A nanobody against a PqqD family protein from Vagococcus

The surface that the nanobody covered on this PqqD family protein from Vagococcus included the edge of a strand, a neighbouring patch of helices and a loop off to one side. All structures and binding outcomes here were predicted by computer, and none was measured.

The target sequence was: MTTDDAQFLERVYKLSDNLHYDVAANQVTVYKSQNHWLQKLFRKLHVNIPEETKVMLDEYGSFVFQQIDGKKTVKEIGALLAQEQEEAAVHLYERLIIYLHHLETEENWLILVANPARQEHRSH

The starting nanobody, numbered sequentially rather than by an antibody scheme, was: QVQLVESGGGLVQPGRSLRLSCAASGYMLFFSIMAWYRQAPGKQRELVASISNGGSTNYADSVKGRFTISRDNGKNTVYLQMNSLKPEDTAVYYCNVGKGIYWGQGTQVTVSS

Folding the sequences together gives this model.
């Protein structure tokens, strides 16, 4: 685990305010909206396209998603995830970091609430 | 709907390599157990390689050291790198996720001189 990975574990995230998702039987499905102006254009042309697409999260991706509350650090979420799995968690934290980074940067589903590494850099 | 599509199969000579891919859609697979199975004519489907939700790999003894399972950093594709192929590796190769819930249609691998 790199120094940057260790610092990532101290972050606190919350879900984006406008995120549309369902939870059913501990399964999370996120509904991704398409470009709204393109949707309006296609509707004016009487072309039927879906307003949203579904993305199902896997079992543990759904568990992690539901732990994102604006209060728990990534490390604390990882500890809870480790309790949900019986196998050795050799790369568990590395996989968790990749997942949350993807949700933040590629999907824009997360808002960073706290980043102690940036606060520590400022005080030095 | 979840769909799995295998690709990368073909006819190759012994000692050569192939890289199989399995692409998933409609499902974010960051933590899924993913596996490759194979089935030769007249034989039972057998596990070839698996990668756990924690990233640990497991291999059948017959392919250990020659085959490598991996997943991309993105989420939705699993690979099987098959090196030093032997005629005994001839089979239809299947991708599996969800501990047997979702299967692809398979890709043929034939190793023959």
């Amino acid at each position: 685990m790199t120094t940057d990975d260790a610092q990532f574990l101290e972050r606190v995230y919350k879900l984006s305010d406008n995120l549309h998702y369902d939870v059913a039987a501990n399964q999370v499905t996120v509904y991704k909206s398409q470009n709204h102006w393109l949707q309006k254009l296609f509707r004016k042309l009487h072309v039927n396209i879906p307003e949203e697409t579904k993305v199902m999260l896997d079992e543990y991706g759904s568990f992690v998603f539901q732990q994102i509350d604006g209060k728990k650090t990534v490390k604390e979420i990882g500890a809870l995830l480790a309790q949900e799995q019986e196998e050795a968690a050799v790369h568990l934290y590395e996989r968790l970091i990749i997942y949350l980074h993807h949700l933040e940067t590629e999907e824009n589903w997360l808002i960073l609430v706290a980043n102690p590494a940036r606060q520590e850099h400022r005080s030095h | 709907q979840v769909q799995l599509v295998e690709s990368g199969g073909g006819l190759v000579q012994p000692g050569r390599s192939l890289r199989l891919s399995c692409a998933a859609s409609g499902y974010m697979l960051f933590f899924s157990i993913m596996a490759w199975y194979r089935q030769a004519p007249g034989k039972q489907r057998e596990l070839v390689a698996s990668i756990s939700n924690g990233g640990s790999t497991n291999y059948a003894d017959s392919v250990k050291g020659r085959f490598t399972i991996s997943r991309d950093n993105g989420k939705n594709t699993v690979y099987l790198q098959m090196n030093s192929l032997k005629p005994e590796d001839t089979a239809v190769y299947y991708c599996n996720v969800g501990k047997g819930i979702y299967w692809g249609q398979g890709t043929q691998v034939t190793v023959s001189s």

At the outset, the binder's CDR1 made backbone hydrogen bonds to the target's M56 and D58, while its M28, F30 and F31 reached towards the helices. CDR2 met the target's Y60 and E87. Each variant was compared with the parent sequence, the best design up to that point, and substitutions always refer to the binder.

The first variant combined Y27->N and F31->Y in CDR1 with S52->T and G55->Q in CDR2. The modelled interface deteriorated sharply, leaving no reliable pose. F31 had sat among the target's Y60, G61, L81, R95, L96 and Y99, where an added hydroxyl may have been hard to bury, though any of the substitutions could have contributed.

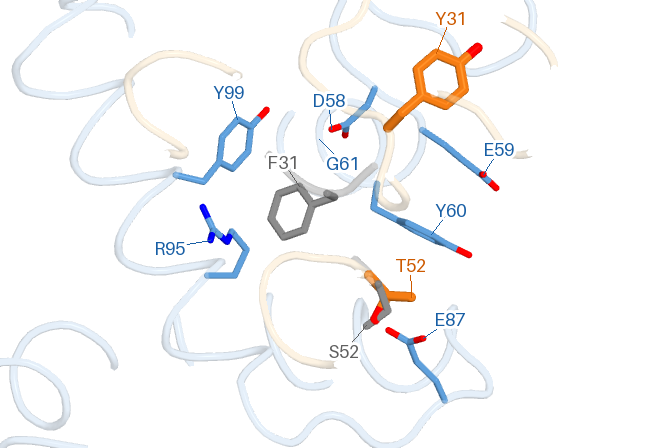
F31->Y and S52->T overlaid on the parent's pose near target D58, Y60 and E87, with old side chains gray, new ones orange and target residues blue. Throughout, dashed lines are the polar contacts of just the one model drawn; a bond that most other predictions lack is treated as absent in the text.

With F30->Y and F31->I, the modelled interface also deteriorated greatly, and the binder could not be placed with confidence. F30 had rested against the target's I98, Y99 and H102. Making one ring more polar and replacing its neighbour with a branched chain plausibly spoiled their fit against the helices.

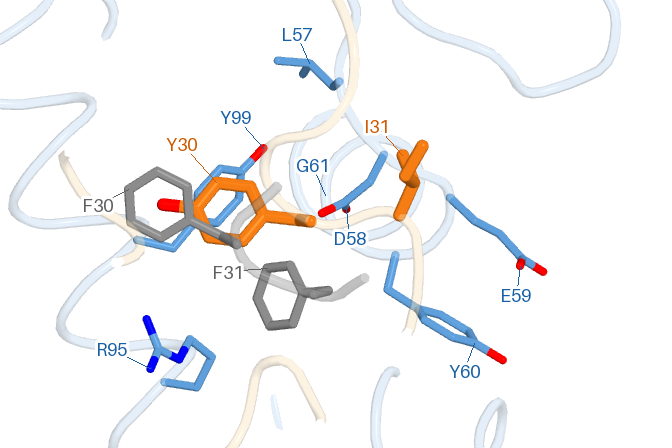
F30->Y and F31->I overlaid on the parent's pose near target Y60, R95 and Y99.

Y27->R with G54->H brought a large deterioration, again without a dependable pose. Y27 had lain along the target's M56, L57 and D58, and the G54 backbone had hydrogen-bonded to the target's E87. Arginine gave up an aromatic face, while histidine may have crowded the CDR2 turn.

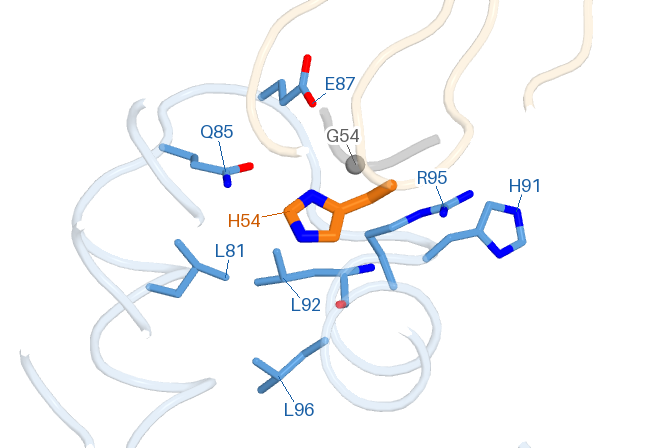
G54->H overlaid on the parent's pose near target Q85, E87 and R95.

M28->L and I33->P, both in CDR1, improved the modelled interface and were carried forward. Leucine kept the backbone bonds to the target's M56 and D58 and still packed against V55, L57 and W109, although it touched fewer residues than methionine. Position 33 had no lasting contact before or after, so any benefit from proline may have come from stiffening the loop.

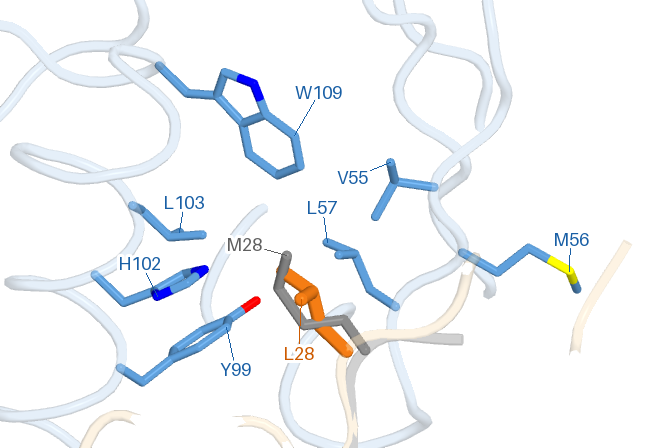
M28->L beside target V55, L57 and W109.

L29->M in CDR1 and Y102->N in CDR3 produced a large improvement, and both entered the parent sequence. Position 29 only grazed the target's D58 either way, and asparagine lost the tyrosine's faint contact with the target's M56. Framework R71 regained a contact with the target's R95, but such small shifts did not explain the gain.

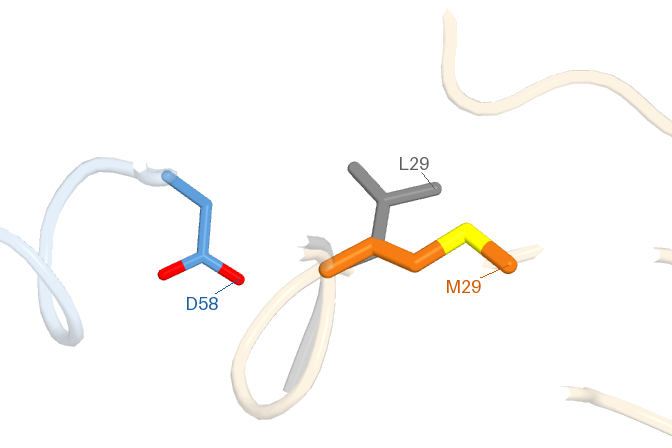
L29->M beside target D58.

When G26->Q was paired with S32->T, the modelled interface deteriorated. Glutamine preserved the backbone bond to the target's M56, and threonine preserved the hydrogen bonds to its D58. The contacts therefore offered no explanation, though the larger side chains may have strained the loop.

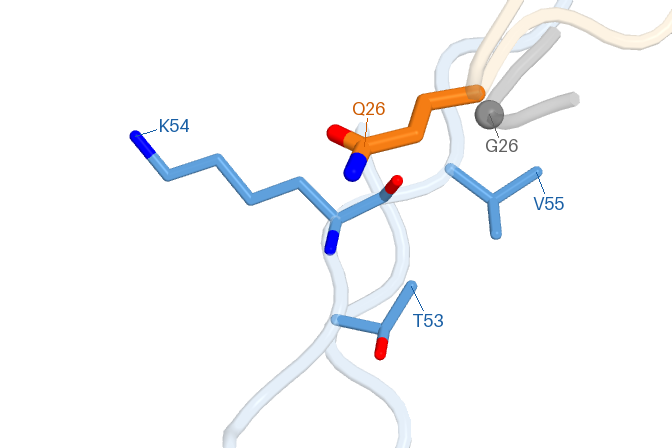
G26->Q near target T53, K54 and V55.

The next variant carried G26->L, F30->V, N53->D and G55->L. Its modelled interface deteriorated severely, and no convincing pose emerged. Valine was probably too short to replace F30 against the target's I98, Y99 and H102, and aspartate put a charge where N53 had packed on the target's Y60.

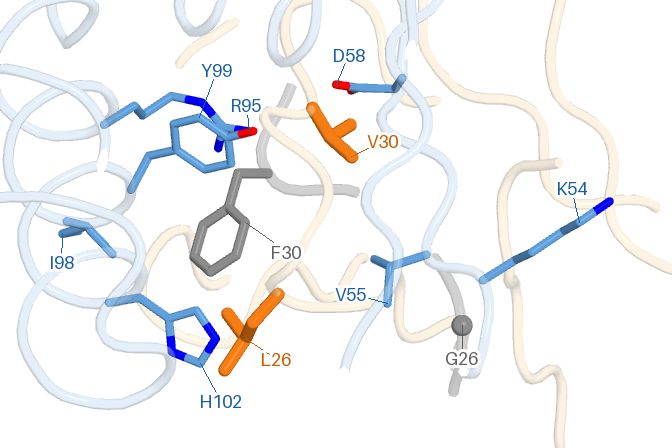
F30->V and G26->L near target V55, I98, Y99 and H102.

S32->E with S56->N made the modelled interface deteriorate markedly. Serine 32 had donated a hydrogen bond to the target's D58, whereas glutamate set a negative charge beside that acid, probably repelling it. Position 56 lost its light touch on the target's E87, and the binder's N53 came away from the target's Y60.

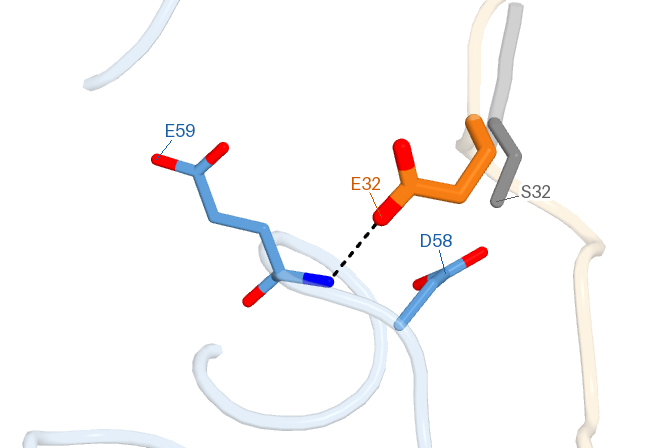
S32->E beside target D58 and E59.

In CDR2, S52->T and N53->E gave another steep deterioration. Position 52 lost its hydrogen bond to the target's E87, and the new glutamate sat near that same acid instead of packing on Y60. The binder's F30 also shifted from the target's I98 and H102 towards Y60 and G61, suggesting that charge repulsion had disturbed the wider pose.

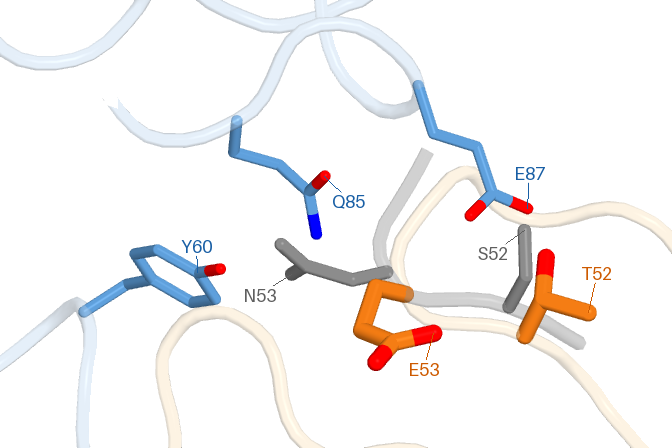
S52->T and N53->E near target Y60, Q85 and E87.

After M29->Y and S32->N, the modelled interface deteriorated substantially. Tyrosine merely brushed the target's D58, as methionine had, but asparagine lost the serine's hydrogen bonds to it, including the one from the backbone. The binder's N53 again left the target's Y60. Position 32 seemed to have little room for a longer side chain.

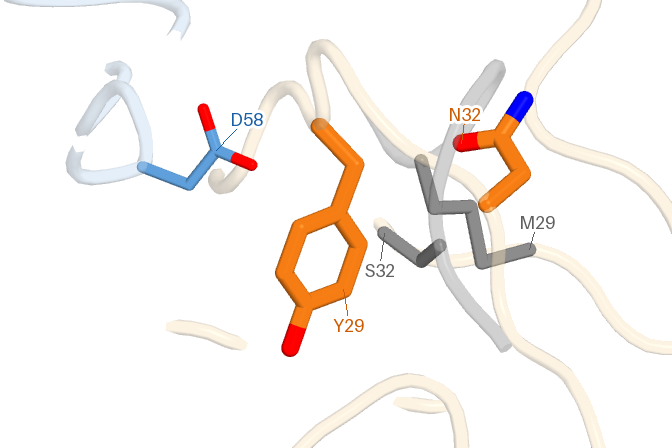
M29->Y and S32->N near target D58, with the old binder overlaid on the new pose.

L28->K with G54->Y caused the modelled interface to deteriorate. Lysine formed a salt bridge with the target's E107 and a hydrogen bond with its H102, but lost W109. Tyrosine packed against the target's E87, A88 and V90. The new contacts did not yield a better design, perhaps because stripping water from a charge in a largely hydrophobic site was costly.

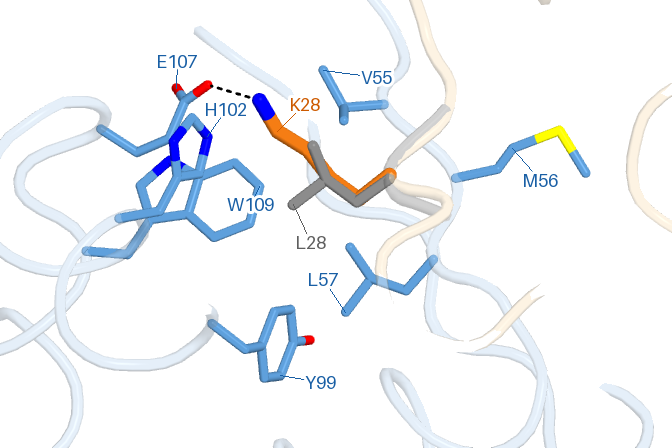
L28->K among target V55, H102, E107 and W109.

M29->Y returned alongside G55->R, and the modelled interface deteriorated heavily. Position 29 remained marginal, while arginine traded a slight contact with the target's E87 for a salt bridge to its E94. Meanwhile the binder's F30 and R71 lost contacts with the target's R95, and N53 lost Y60. Reaching the new partner may have pulled the binder out of place.

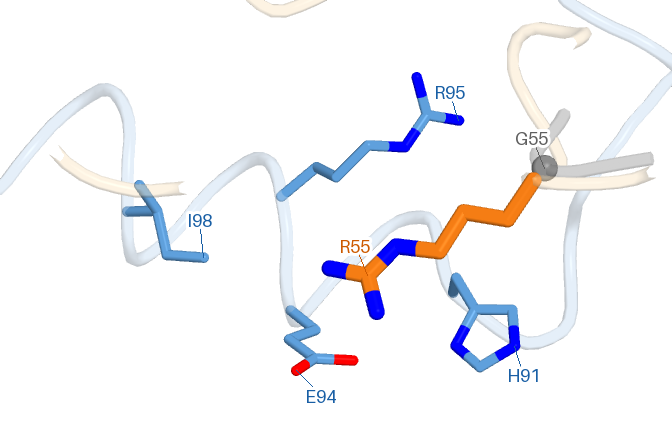
G55->R near target H91, E94 and R95.

Y27->H, L28->D, F31->L and S52->R together led to a major deterioration, with no trustworthy pose. Aspartate placed a charge where leucine had met the target's V55, L57 and W109, a likely penalty. The variant also shrank the side chains at 27 and 31 and replaced the serine bonded to the target's E87, so the causes could not be separated.

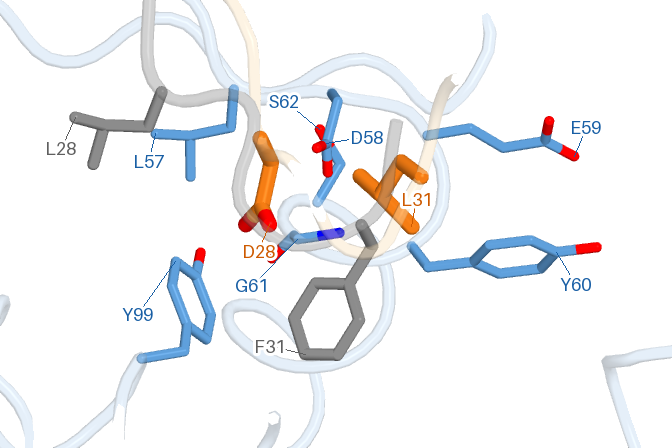
L28->D and F31->L overlaid on the parent's pose near target L57, Y60 and Y99.

With L28->I, M34->A, S52->T and N53->S, the modelled interface improved, and this variant became the parent sequence. Isoleucine kept the target's V55, L57 and W109 and exchanged H102 for Y99 and E107. Serine 53 still packed on the target's Y60 and added a backbone bond to its R95, while position 34 stayed out of contact. Threonine 52 held the hydrogen bond to the target's E87, so its earlier appearances had not shown it to be harmful in itself. The binder's S32 lost its side-chain bond to the target's D58 but kept the backbone one. No single substitution could be credited.

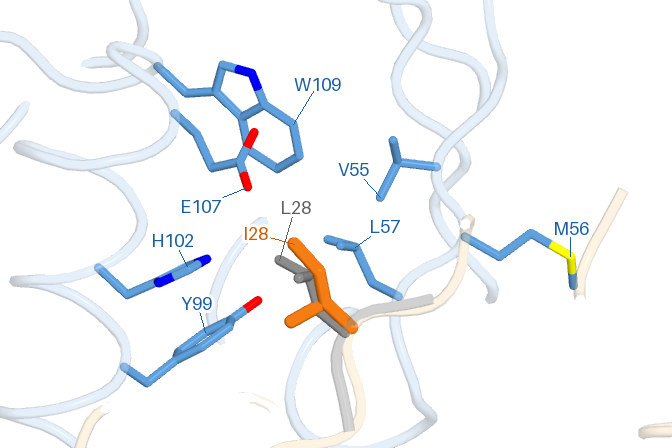
L28->I among target V55, L57, Y99 and W109.

For G26->L with Y27->S, the modelled interface deteriorated considerably. Leucine retained the backbone bond to the target's M56, but serine only skimmed V55 and M56 where tyrosine had covered M56 through D58. CDR2 also lost contacts with the target's Y60 and V90, suggesting that the ring had helped seat the whole binder.

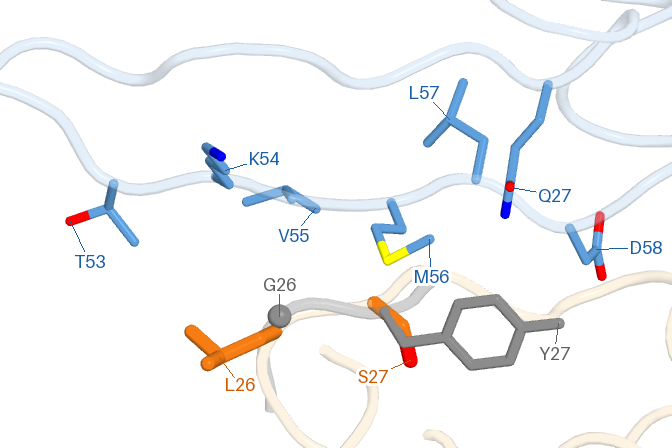
G26->L and Y27->S along target V55, M56, L57 and D58.

G26->D and Y27->P at the same positions gave a drastic deterioration and no credible pose. Proline removed the ring that had lain on the target's M56. It also restricts the backbone, which may have disrupted the neighbouring hydrogen bonds to the strand.

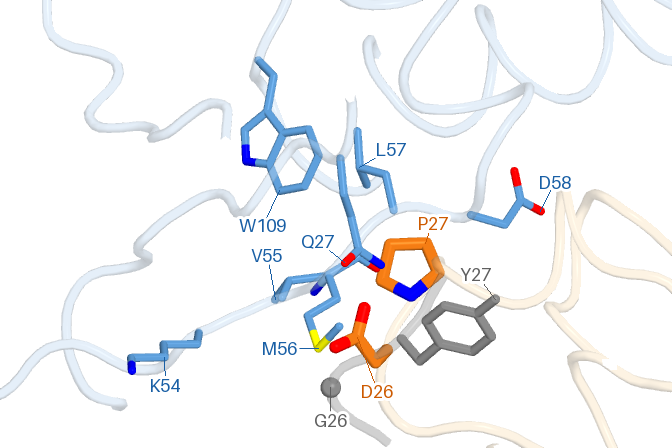
G26->D and Y27->P overlaid on the parent's pose near target K54, M56 and D58.

Another variant introduced Y27->Q, F30->Q, F31->S and S32->L. The modelled interface deteriorated so far that the pose was uncertain. The aromatic residues that had covered the target's strand and helices all became polar, probably removing much of the hydrophobic packing, and leucine added bulk beside the target's D58.

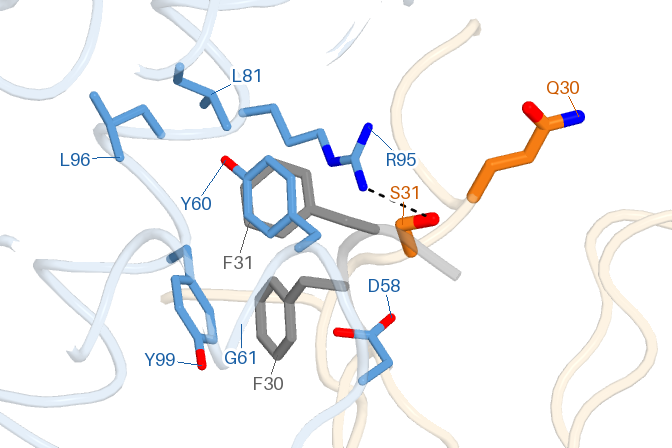
F30->Q and F31->S near target Y60, R95 and Y99.

Y27->I and I28->L resulted in a deterioration of the modelled interface. Isoleucine 27 reached only the target's M56, and framework V2 lost its own contact with that residue. Position 28 touched the target's H102 again in place of Y99 and E107. Leucine had served there in earlier parents, making the missing ring the likelier cause.

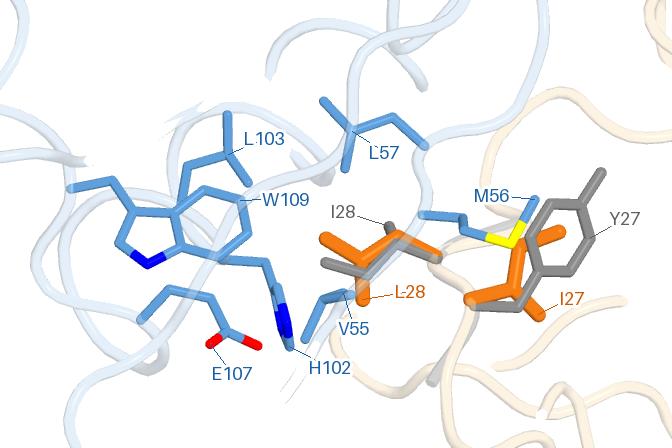
Y27->I and I28->L near target V55, M56, L57 and W109.

With Y27->W and F31->Q, the modelled interface deteriorated strongly, and no pose could be relied on. Tryptophan kept position 27 aromatic, but glutamine put a polar amide where F31 had packed among the target's Y60, L81 and Y99. That seemed the greater liability, although tryptophan was never tested alone.

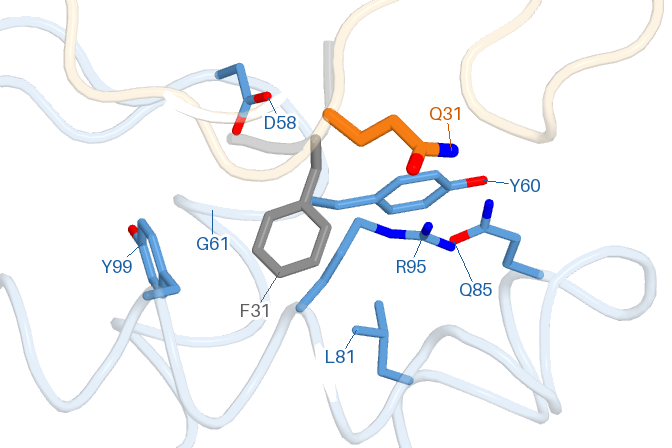
F31->Q near target Y60, L81, R95 and Y99.

The best design overall was the variant that introduced I28, A34, T52 and S53, having inherited M29, P33 and N102. Its modelled interface was confidently placed and greatly improved over the start.

Its sequence was: QVQLVESGGGLVQPGRSLRLSCAASGYIMFFSPAAWYRQAPGKQRELVASITSGGSTNYADSVKGRFTISRDNGKNTVYLQMNSLKPEDTAVYYCNVGKGINWGQGTQVTVSS

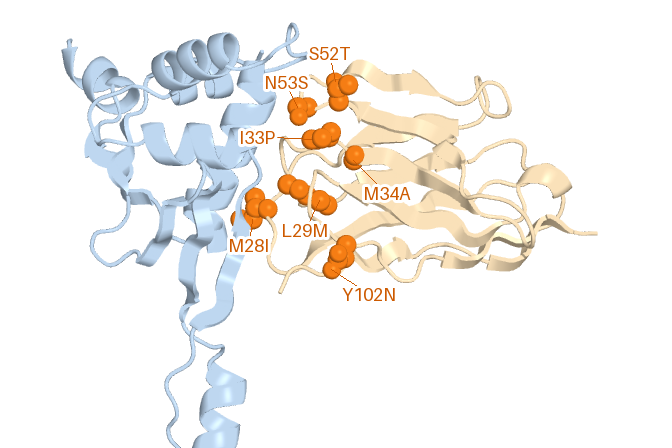
The whole final complex, with the target pale blue, the binder pale orange and side chains that differ from the start as orange spheres.

For this target, the predictions favored a CDR1 whose backbone bonded to M56 and D58, with glycine at binder position 26 and tyrosine at 27 lying along the strand. Position 28 suited a branched hydrophobic residue against the target's V55, L57 and W109. Phenylalanine was favored at 30, against the target's I98, Y99 and H102, and at 31, among its Y60, G61, L81, R95 and Y99. Small polar residues suited 32, 52 and 53, facing the target's D58, E87 and Y60 respectively, with glycines at 54 and 55.

The predictions argued against acidic side chains beside the target's D58 or E87, a charge at binder position 28, extra bulk at 32, and replacing the CDR1 aromatic residues. New salt bridges did not rescue variants that gave up existing packing. Because substitutions always came in groups, these preferences remained inferences about predicted binding.